Scientist: The target is the glycine cleavage system H protein from the Terrabacteria group: MTFEFEYPDNLRYTESHEYVRLEGEIATIGISSFAIRELGDIVFFELPKVGDTIVAGEPIGTVESVKAVAELYAPVSGTVTAQHGDVVDDPALVMDDPYDDGWLFQVRVDNPDTALAGTLGAGEYRARVEGEG

The starting nanobody, numbered sequentially along its chain, is: EVQLVESGGGLVQPGGSLRLSCTTSTSLGFLIEVGWYRQAPGKQRELVASIGVFGFTDYADSMKGRFTISRDNARNTVFLEMNNLTTEDTAVYYCNAERLISSDYSEDYWGQGTQVTVSS

Predicted complex (target, then binder):
Amino acid sequence: MTFEFEYPDNLRYTESHEYVRLEGEIATIGISSFAIRELGDIVFFELPKVGDTIVAGEPIGTVESVKAVAELYAPVSGTVTAQHGDVVDDPALVMDDPYDDGWLFQVRVDNPDTALAGTLGAGEYRARVEGEG
Amino acid sequence: EVQLVESGGGLVQPGGSLRLSCTTSTSLGFLIEVGWYRQAPGKQRELVASIGVFGFTDYADSMKGRFTISRDNARNTVFLEMNNLTTEDTAVYYCNAERLISSDYSEDYWGQGTQVTVSS
């Protein structure tokens, strides 16, 4: 129960609660366990399409739950290379495991060396979310 | 520590409108809920409306249709628009913010309140 708000150390996070896993030039993007708890049952994702260019900080899609519709914001700049088809077809998969099986889409970043500028490390994100800062 | 500053209260005639503002010292994205409560003389503090981090709103039944809660993340401000006010709406209105302390615990923060008086 206490691990429900897990924030893996190998990820970066945004103030709008998206996460990024950067491996080489490919960023894998999803939403954090905090966002999932606060949204509740998710019923629909509108994700950027393969080939779209996204710019860090700009709205790129939506997530709809039984309670709310919220915007998704780009955590990095680059070109979308994949959507996670299983999650698009069954959004409830993010509820089980947002970080491994629940990723939403992937981006080839413009510059791997600067791609994560403006993102938060896990410790800083936890402190912001949980007030331990 | 989260600090909350209310404004917008005052004297208004029945049928009138007011907009209350609550400005937070912490980004609204890191507060799981911000809401308005009120306390009339001789009554217990009661929920008026609240809004969650992703925009989900909740209203007390008696407020539906007359009051609207909204948020402006850029200004760290939550608003309560109150329309068609009656003397029964006279109360001190308090802003409340809820922030997680851990995965299982949260803490509430309260403003000092703003007086709303509906009177001829």
């Amino acid at each position: 129960m206490t691990f429900e708000f897990e924030y893996p150390d190998n990820l970066r996070y945004t103030e709008s609660h998206e996460y990024v896993r950067l491996e080489g030039e490919i960023a894998t993007i999803g939403i954090s366990s905090f966002a999932i708890r606060e949204l509740g049952d998710i019923v629909f994702f509108e994700l950027p399409k393969v080939g779209d260019t996204i710019v860090a900080g700009e709205p790129i899609g939506t997530v709809e739950s039984v309670k709310a519709v919220a915007e998704l914001y780009a955590p990095v700049s680059g070109t979308v290379t994949a959507q996670h088809g299983d999650v698009v077809d069954d959004p409830a998969l993010v509820m089980d495991d947002p970080y491994d099986d629940g990723w939403l889409f992937q981006v080839r970043v413009d510059n791997p060396d600067t791609a994560l500028a403006g993102t938060l490390g896990a410790g800083e994100y936890r402190a912001r979310v949980e007030g331990e800062g | 520590e989260v600090q909350l500053v209310e404004s917008g209260g005052g004297l208004v005639q029945p049928g009138g409108s007011l907009r209350l503002s609550c400005t937070t010292s912490t980004s609204l994205g890191f507060l799981i809920e911000v809401g308005w409560y009120r306390q009339a003389p001789g009554k217990q503090r009661e929920l008026v409306a609240s809004i969650g981090v992703f925009g989900f709103t909740d209203y007390a039944d008696s407020m539906k249709g007359r009051f609207t809660i909204s948020r402006d993340n850029a200004r760290n401000t939550v608003f309560l628009e109150m329309n068609n006010l009656t003397t029964e709406d006279t109360a001190v209105y308090y802003c409340n913010a809820e922030r997680l302390i851990s995965s299982d615990y949260s803490e509430d923060y309260w403003g000092q309140g703003t007086q709303v008086t509906v009177s001829s």

Colleague: Every structure and binding outcome here is a computational prediction, and none has been measured.

Scientist: What does the substitution F54K in the binder's CDR2 do?

Colleague: Predicted affinity falls sharply. F54 nestles among the target's H17, A35, E38, L39 and A70, and with lysine the complex cannot be modelled reliably. A flexible, charged chain is probably a poor replacement for a flat ring in this partly hydrophobic site.

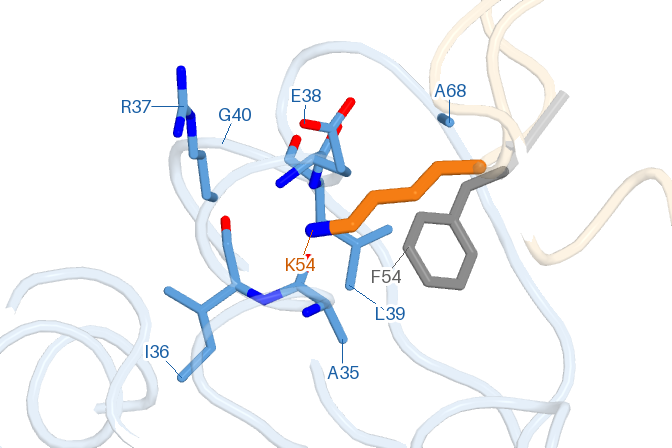
F54K overlaid on the earlier pose, with the old side chain gray, the new one orange and target residues, including A35, E38 and L39, blue. Here and below, any dashes link polar atoms that lie close in one sampled model; some don't hold up in repeat predictions, and the text doesn't count them.

Scientist: And S27L, in CDR1?

Colleague: It is predicted to be tolerated, leaving the baseline unchanged. Serine grazes the target's E15 and R128, while leucine rests against E15 alone. Extra hydrocarbon beside a charged residue seems to offer little.

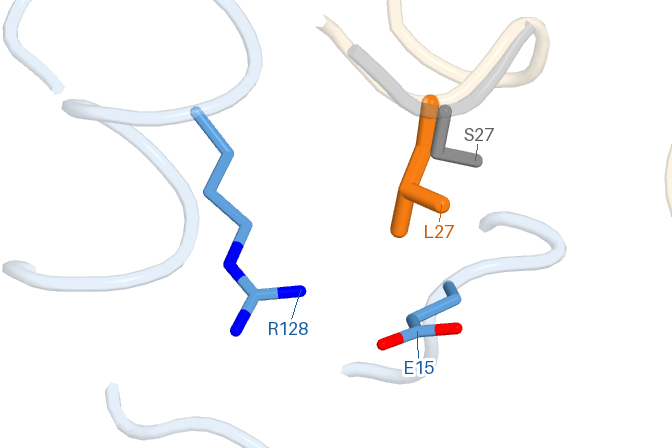
S27L with target residues E15 and R128.

Scientist: What about S102T in CDR3?

Colleague: The predicted effect is neutral. Neither side chain makes lasting contact with the target, so the added methyl group presumably has nothing to engage. The baseline keeps serine.

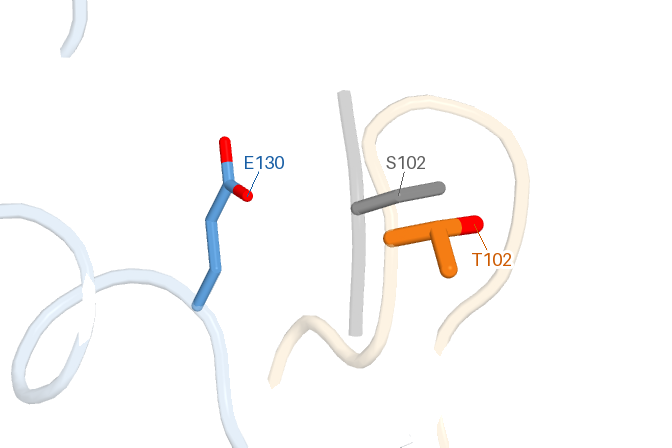
S102T with target residue E130.

Scientist: How does F54W fare together with L100I in CDR3?

Colleague: The pair is predicted to be severely damaging. In the baseline, F54 occupies its site by the target's L39, and L100 lies against the target's F5 and F34. The variant has no dependable binding geometry. Tryptophan may be too large, or isoleucine's earlier branch may fit badly, but this trial cannot separate them.

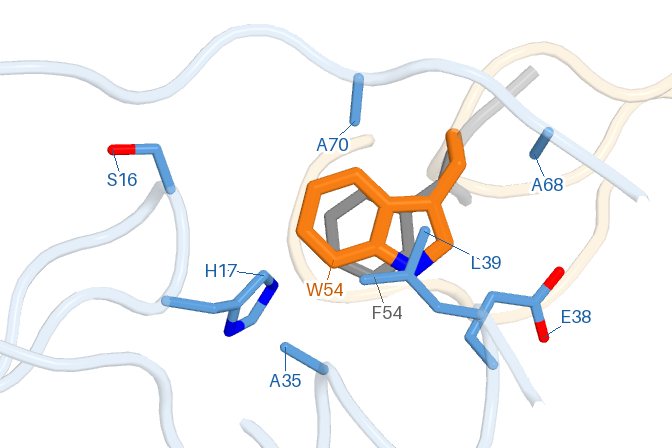
F54W with target residues including H17, A35, L39 and A70.

Scientist: What happens with F30D in CDR1?

Colleague: It underperforms by a wide margin in silico. F30 spreads across the target's E15, H17, Y125, R128 and V129, whereas the aspartate variant cannot be placed with confidence. Losing the ring likely removes a broad contact surface, and the new negative charge could repel E15.

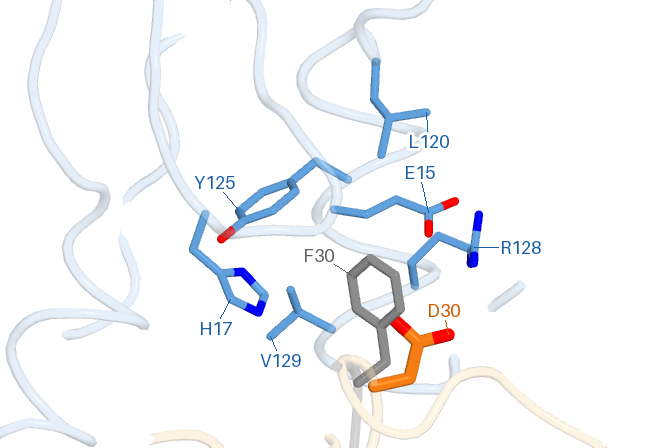
F30D overlaid on the earlier pose, with target residues including E15, H17, Y125, R128 and V129.

Scientist: And D104F, in CDR3?

Colleague: Predicted affinity rises, and this becomes the baseline. Aspartate only brushes the target's M1, but phenylalanine lies along T2, F3 and E4. The binder's neighboring S103 also gains contact with the target's E4 and a hydrogen bond to the backbone of F5. The ring probably gives the target's N-terminal stretch a surface to settle on, and removing a negative charge near E4 may help.

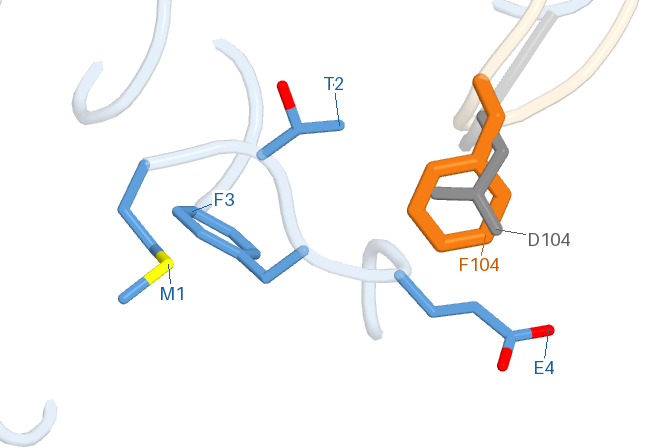
D104F with target residues M1, T2, F3 and E4.

Scientist: What does I101V do in the same loop?

Colleague: The predicted effect is negative, so isoleucine stays. Both residues make only glancing contact with the target's E130, and the contacts don't explain the decline.

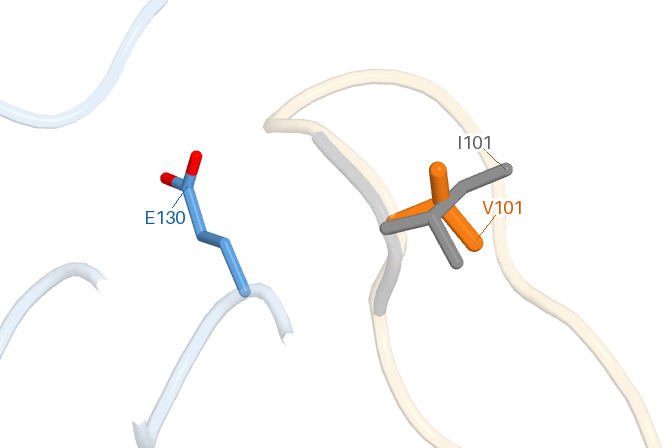
I101V with target residue E130.

Scientist: How about V53L in CDR2?

Colleague: Predicted affinity drops steeply. Leucine touches the target's F34 and E38, just as valine does, but the binder's F54 loses contact with the target's H17. The longer side chain may nudge that neighboring ring out of position.

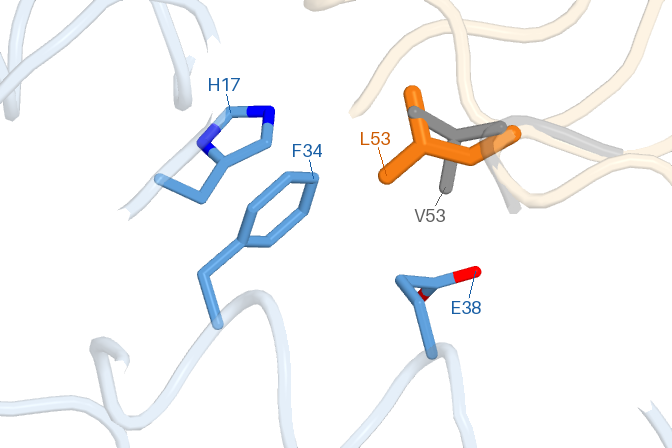
V53L with target residues H17, F34 and E38.

Scientist: And S103T in CDR3?

Colleague: It underperforms the baseline in silico. Serine hydrogen-bonds to the target's E130 and the backbone of F5, and its own backbone bonds to the target's R37. Threonine still rests against E4 and F5 but loses all those bonds. Although it keeps a hydroxyl, its extra methyl may disturb the geometry they need.

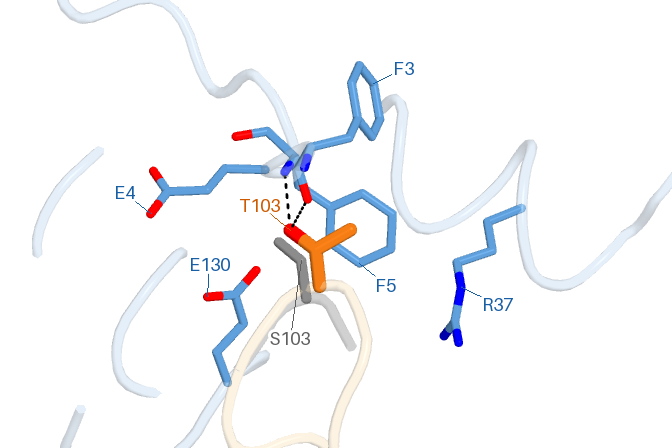
S103T with target residues including E4, F5, R37 and E130.

Scientist: What if G29Q in CDR1 is combined with I101V?

Colleague: Predicted affinity holds about level, and neither is adopted. Glutamine keeps glycine's backbone hydrogen bond to the target's H17, and valine, like isoleucine, only skims E130. The binder's F104 loses contact with the target's F3. Since I101V alone is unfavorable, glutamine may compensate, though the contacts don't show how.

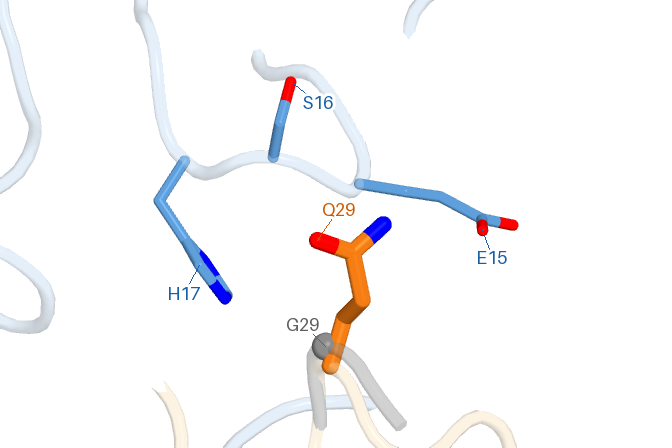
G29Q with target residues E15, S16 and H17.

Scientist: Then what does G29Q do alone?

Colleague: It is predicted to be tolerated, with no clear gain, so the baseline stands. The bond to the target's H17 persists, plausibly because it uses the binder's backbone and needs no particular side chain. Elsewhere, the binder's S103 no longer rests against the target's F5.

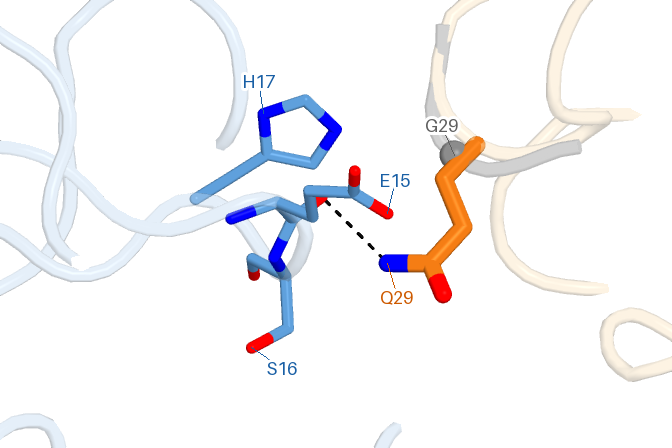
G29Q alone, with target residues E15, S16 and H17.

Scientist: What about F56S in CDR2?

Colleague: It matches the baseline in silico and isn't carried forward. Both phenylalanine and the much smaller serine touch the target's K67, which suggests that this contact has little need for an aromatic ring.

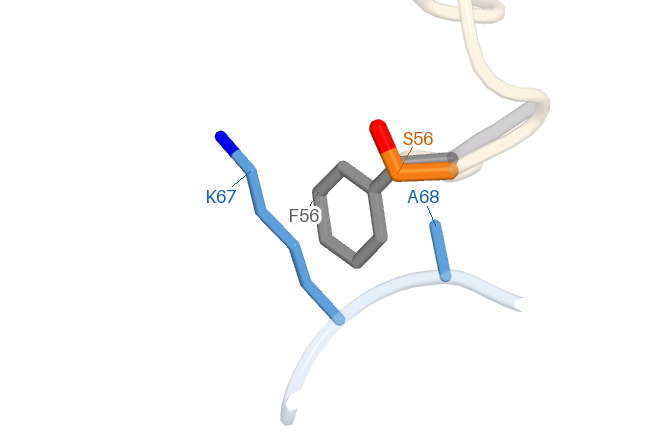
F56S with target residues K67 and A68.

Scientist: And V53S with F56L, both in CDR2?

Colleague: The predicted effect is strongly negative. The baseline has V53 against the target's F34 and E38, and F56 against K67, but the variant yields no trustworthy model of the complex. Because position 56 accepts serine, I suspect the loss of valine's nonpolar surface, though neither substitution is tested alone.

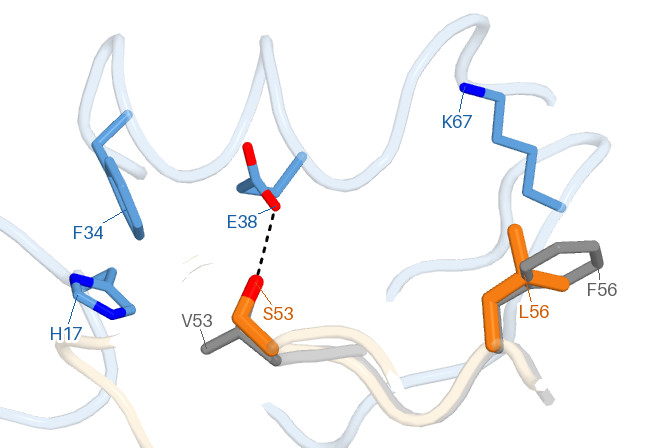
V53S and F56L with target residues H17, F34, E38 and K67.

Scientist: How does V53L do alongside E107Q in CDR3?

Colleague: Predicted affinity falls, though less than with V53L alone, and the baseline stays. Leucine again keeps valine's contacts with the target's F34 and E38, while the binder's F54 again loses the target's H17. Neither glutamate nor glutamine at 107 touches the target consistently. Removing a negative charge might soften the penalty against this acidic target, but the contacts don't establish that.

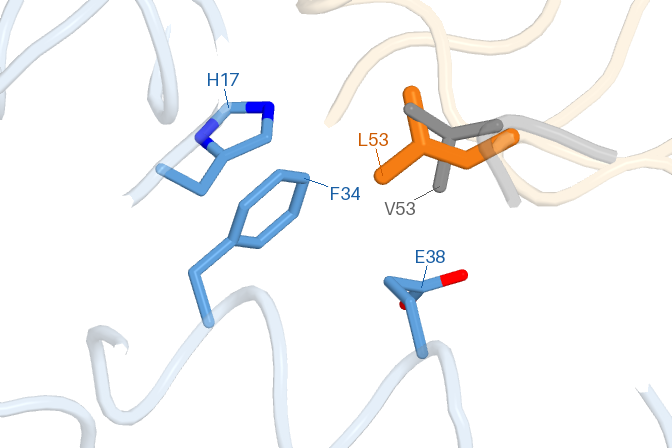
V53L with target residues H17, F34 and E38.

Scientist: What about G29Q and F56S together?

Colleague: The combination is predicted to be advantageous and becomes the baseline. Q29 retains glycine's backbone bond to the target's H17, and S56 retains phenylalanine's contact with the target's K67. Each substitution is about neutral alone, so the gain belongs to the pair, and these unchanged contacts don't explain it.

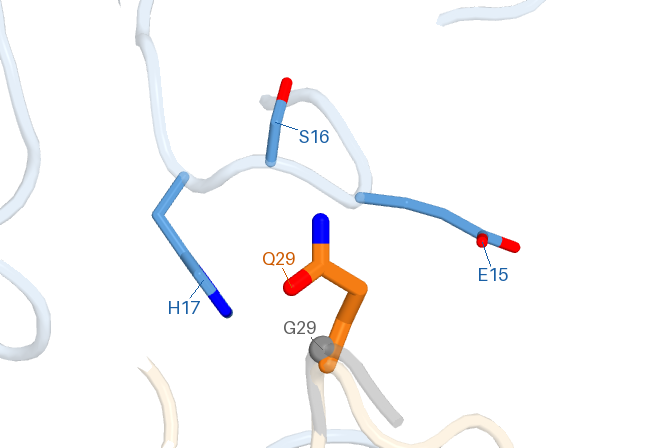
G29Q from this pair, with target residues E15, S16 and H17.

Scientist: Which design comes out best overall?

Colleague: The one carrying G29Q, F56S and D104F. It far outperforms the starting nanobody in silico, and its interface is modelled with confidence. Its sequence is: EVQLVESGGGLVQPGGSLRLSCTTSTSLQFLIEVGWYRQAPGKQRELVASIGVFGSTDYADSMKGRFTISRDNARNTVFLEMNNLTTEDTAVYYCNAERLISSFYSEDYWGQGTQVTVSS

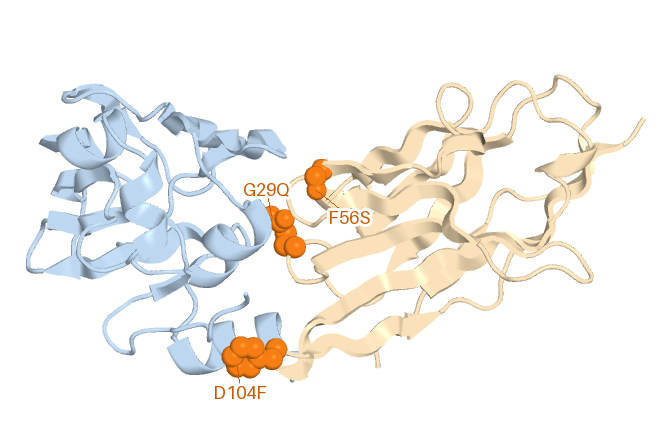
The whole final complex, with the target pale blue, the binder pale orange and side chains that differ from the start as orange spheres.

Scientist: So what does this target want from a binder?

Colleague: The predictions favor phenylalanine at three binder positions: 30 against the target's H17, Y125 and V129, 54 by A35, L39 and A70, and 104 along T2, F3 and E4. They also favor compact, nonpolar valine at 53, serine at 103 for its hydrogen bonds, and isoleucine at 101. Q29 and S56 help as a pair.

The binder's I32 and L100 cover the target's F34, and its R99 bonds to the backbone of the target's R128, though none of these is varied alone. Binder positions 27 and 102 tolerate the substitutions tried.

The predictions argue against replacing the rings at 30 or 54 with charged residues, and against the larger leucine at 53 or threonine at 103. At those last two positions, even one added carbon appears enough to disturb the fit.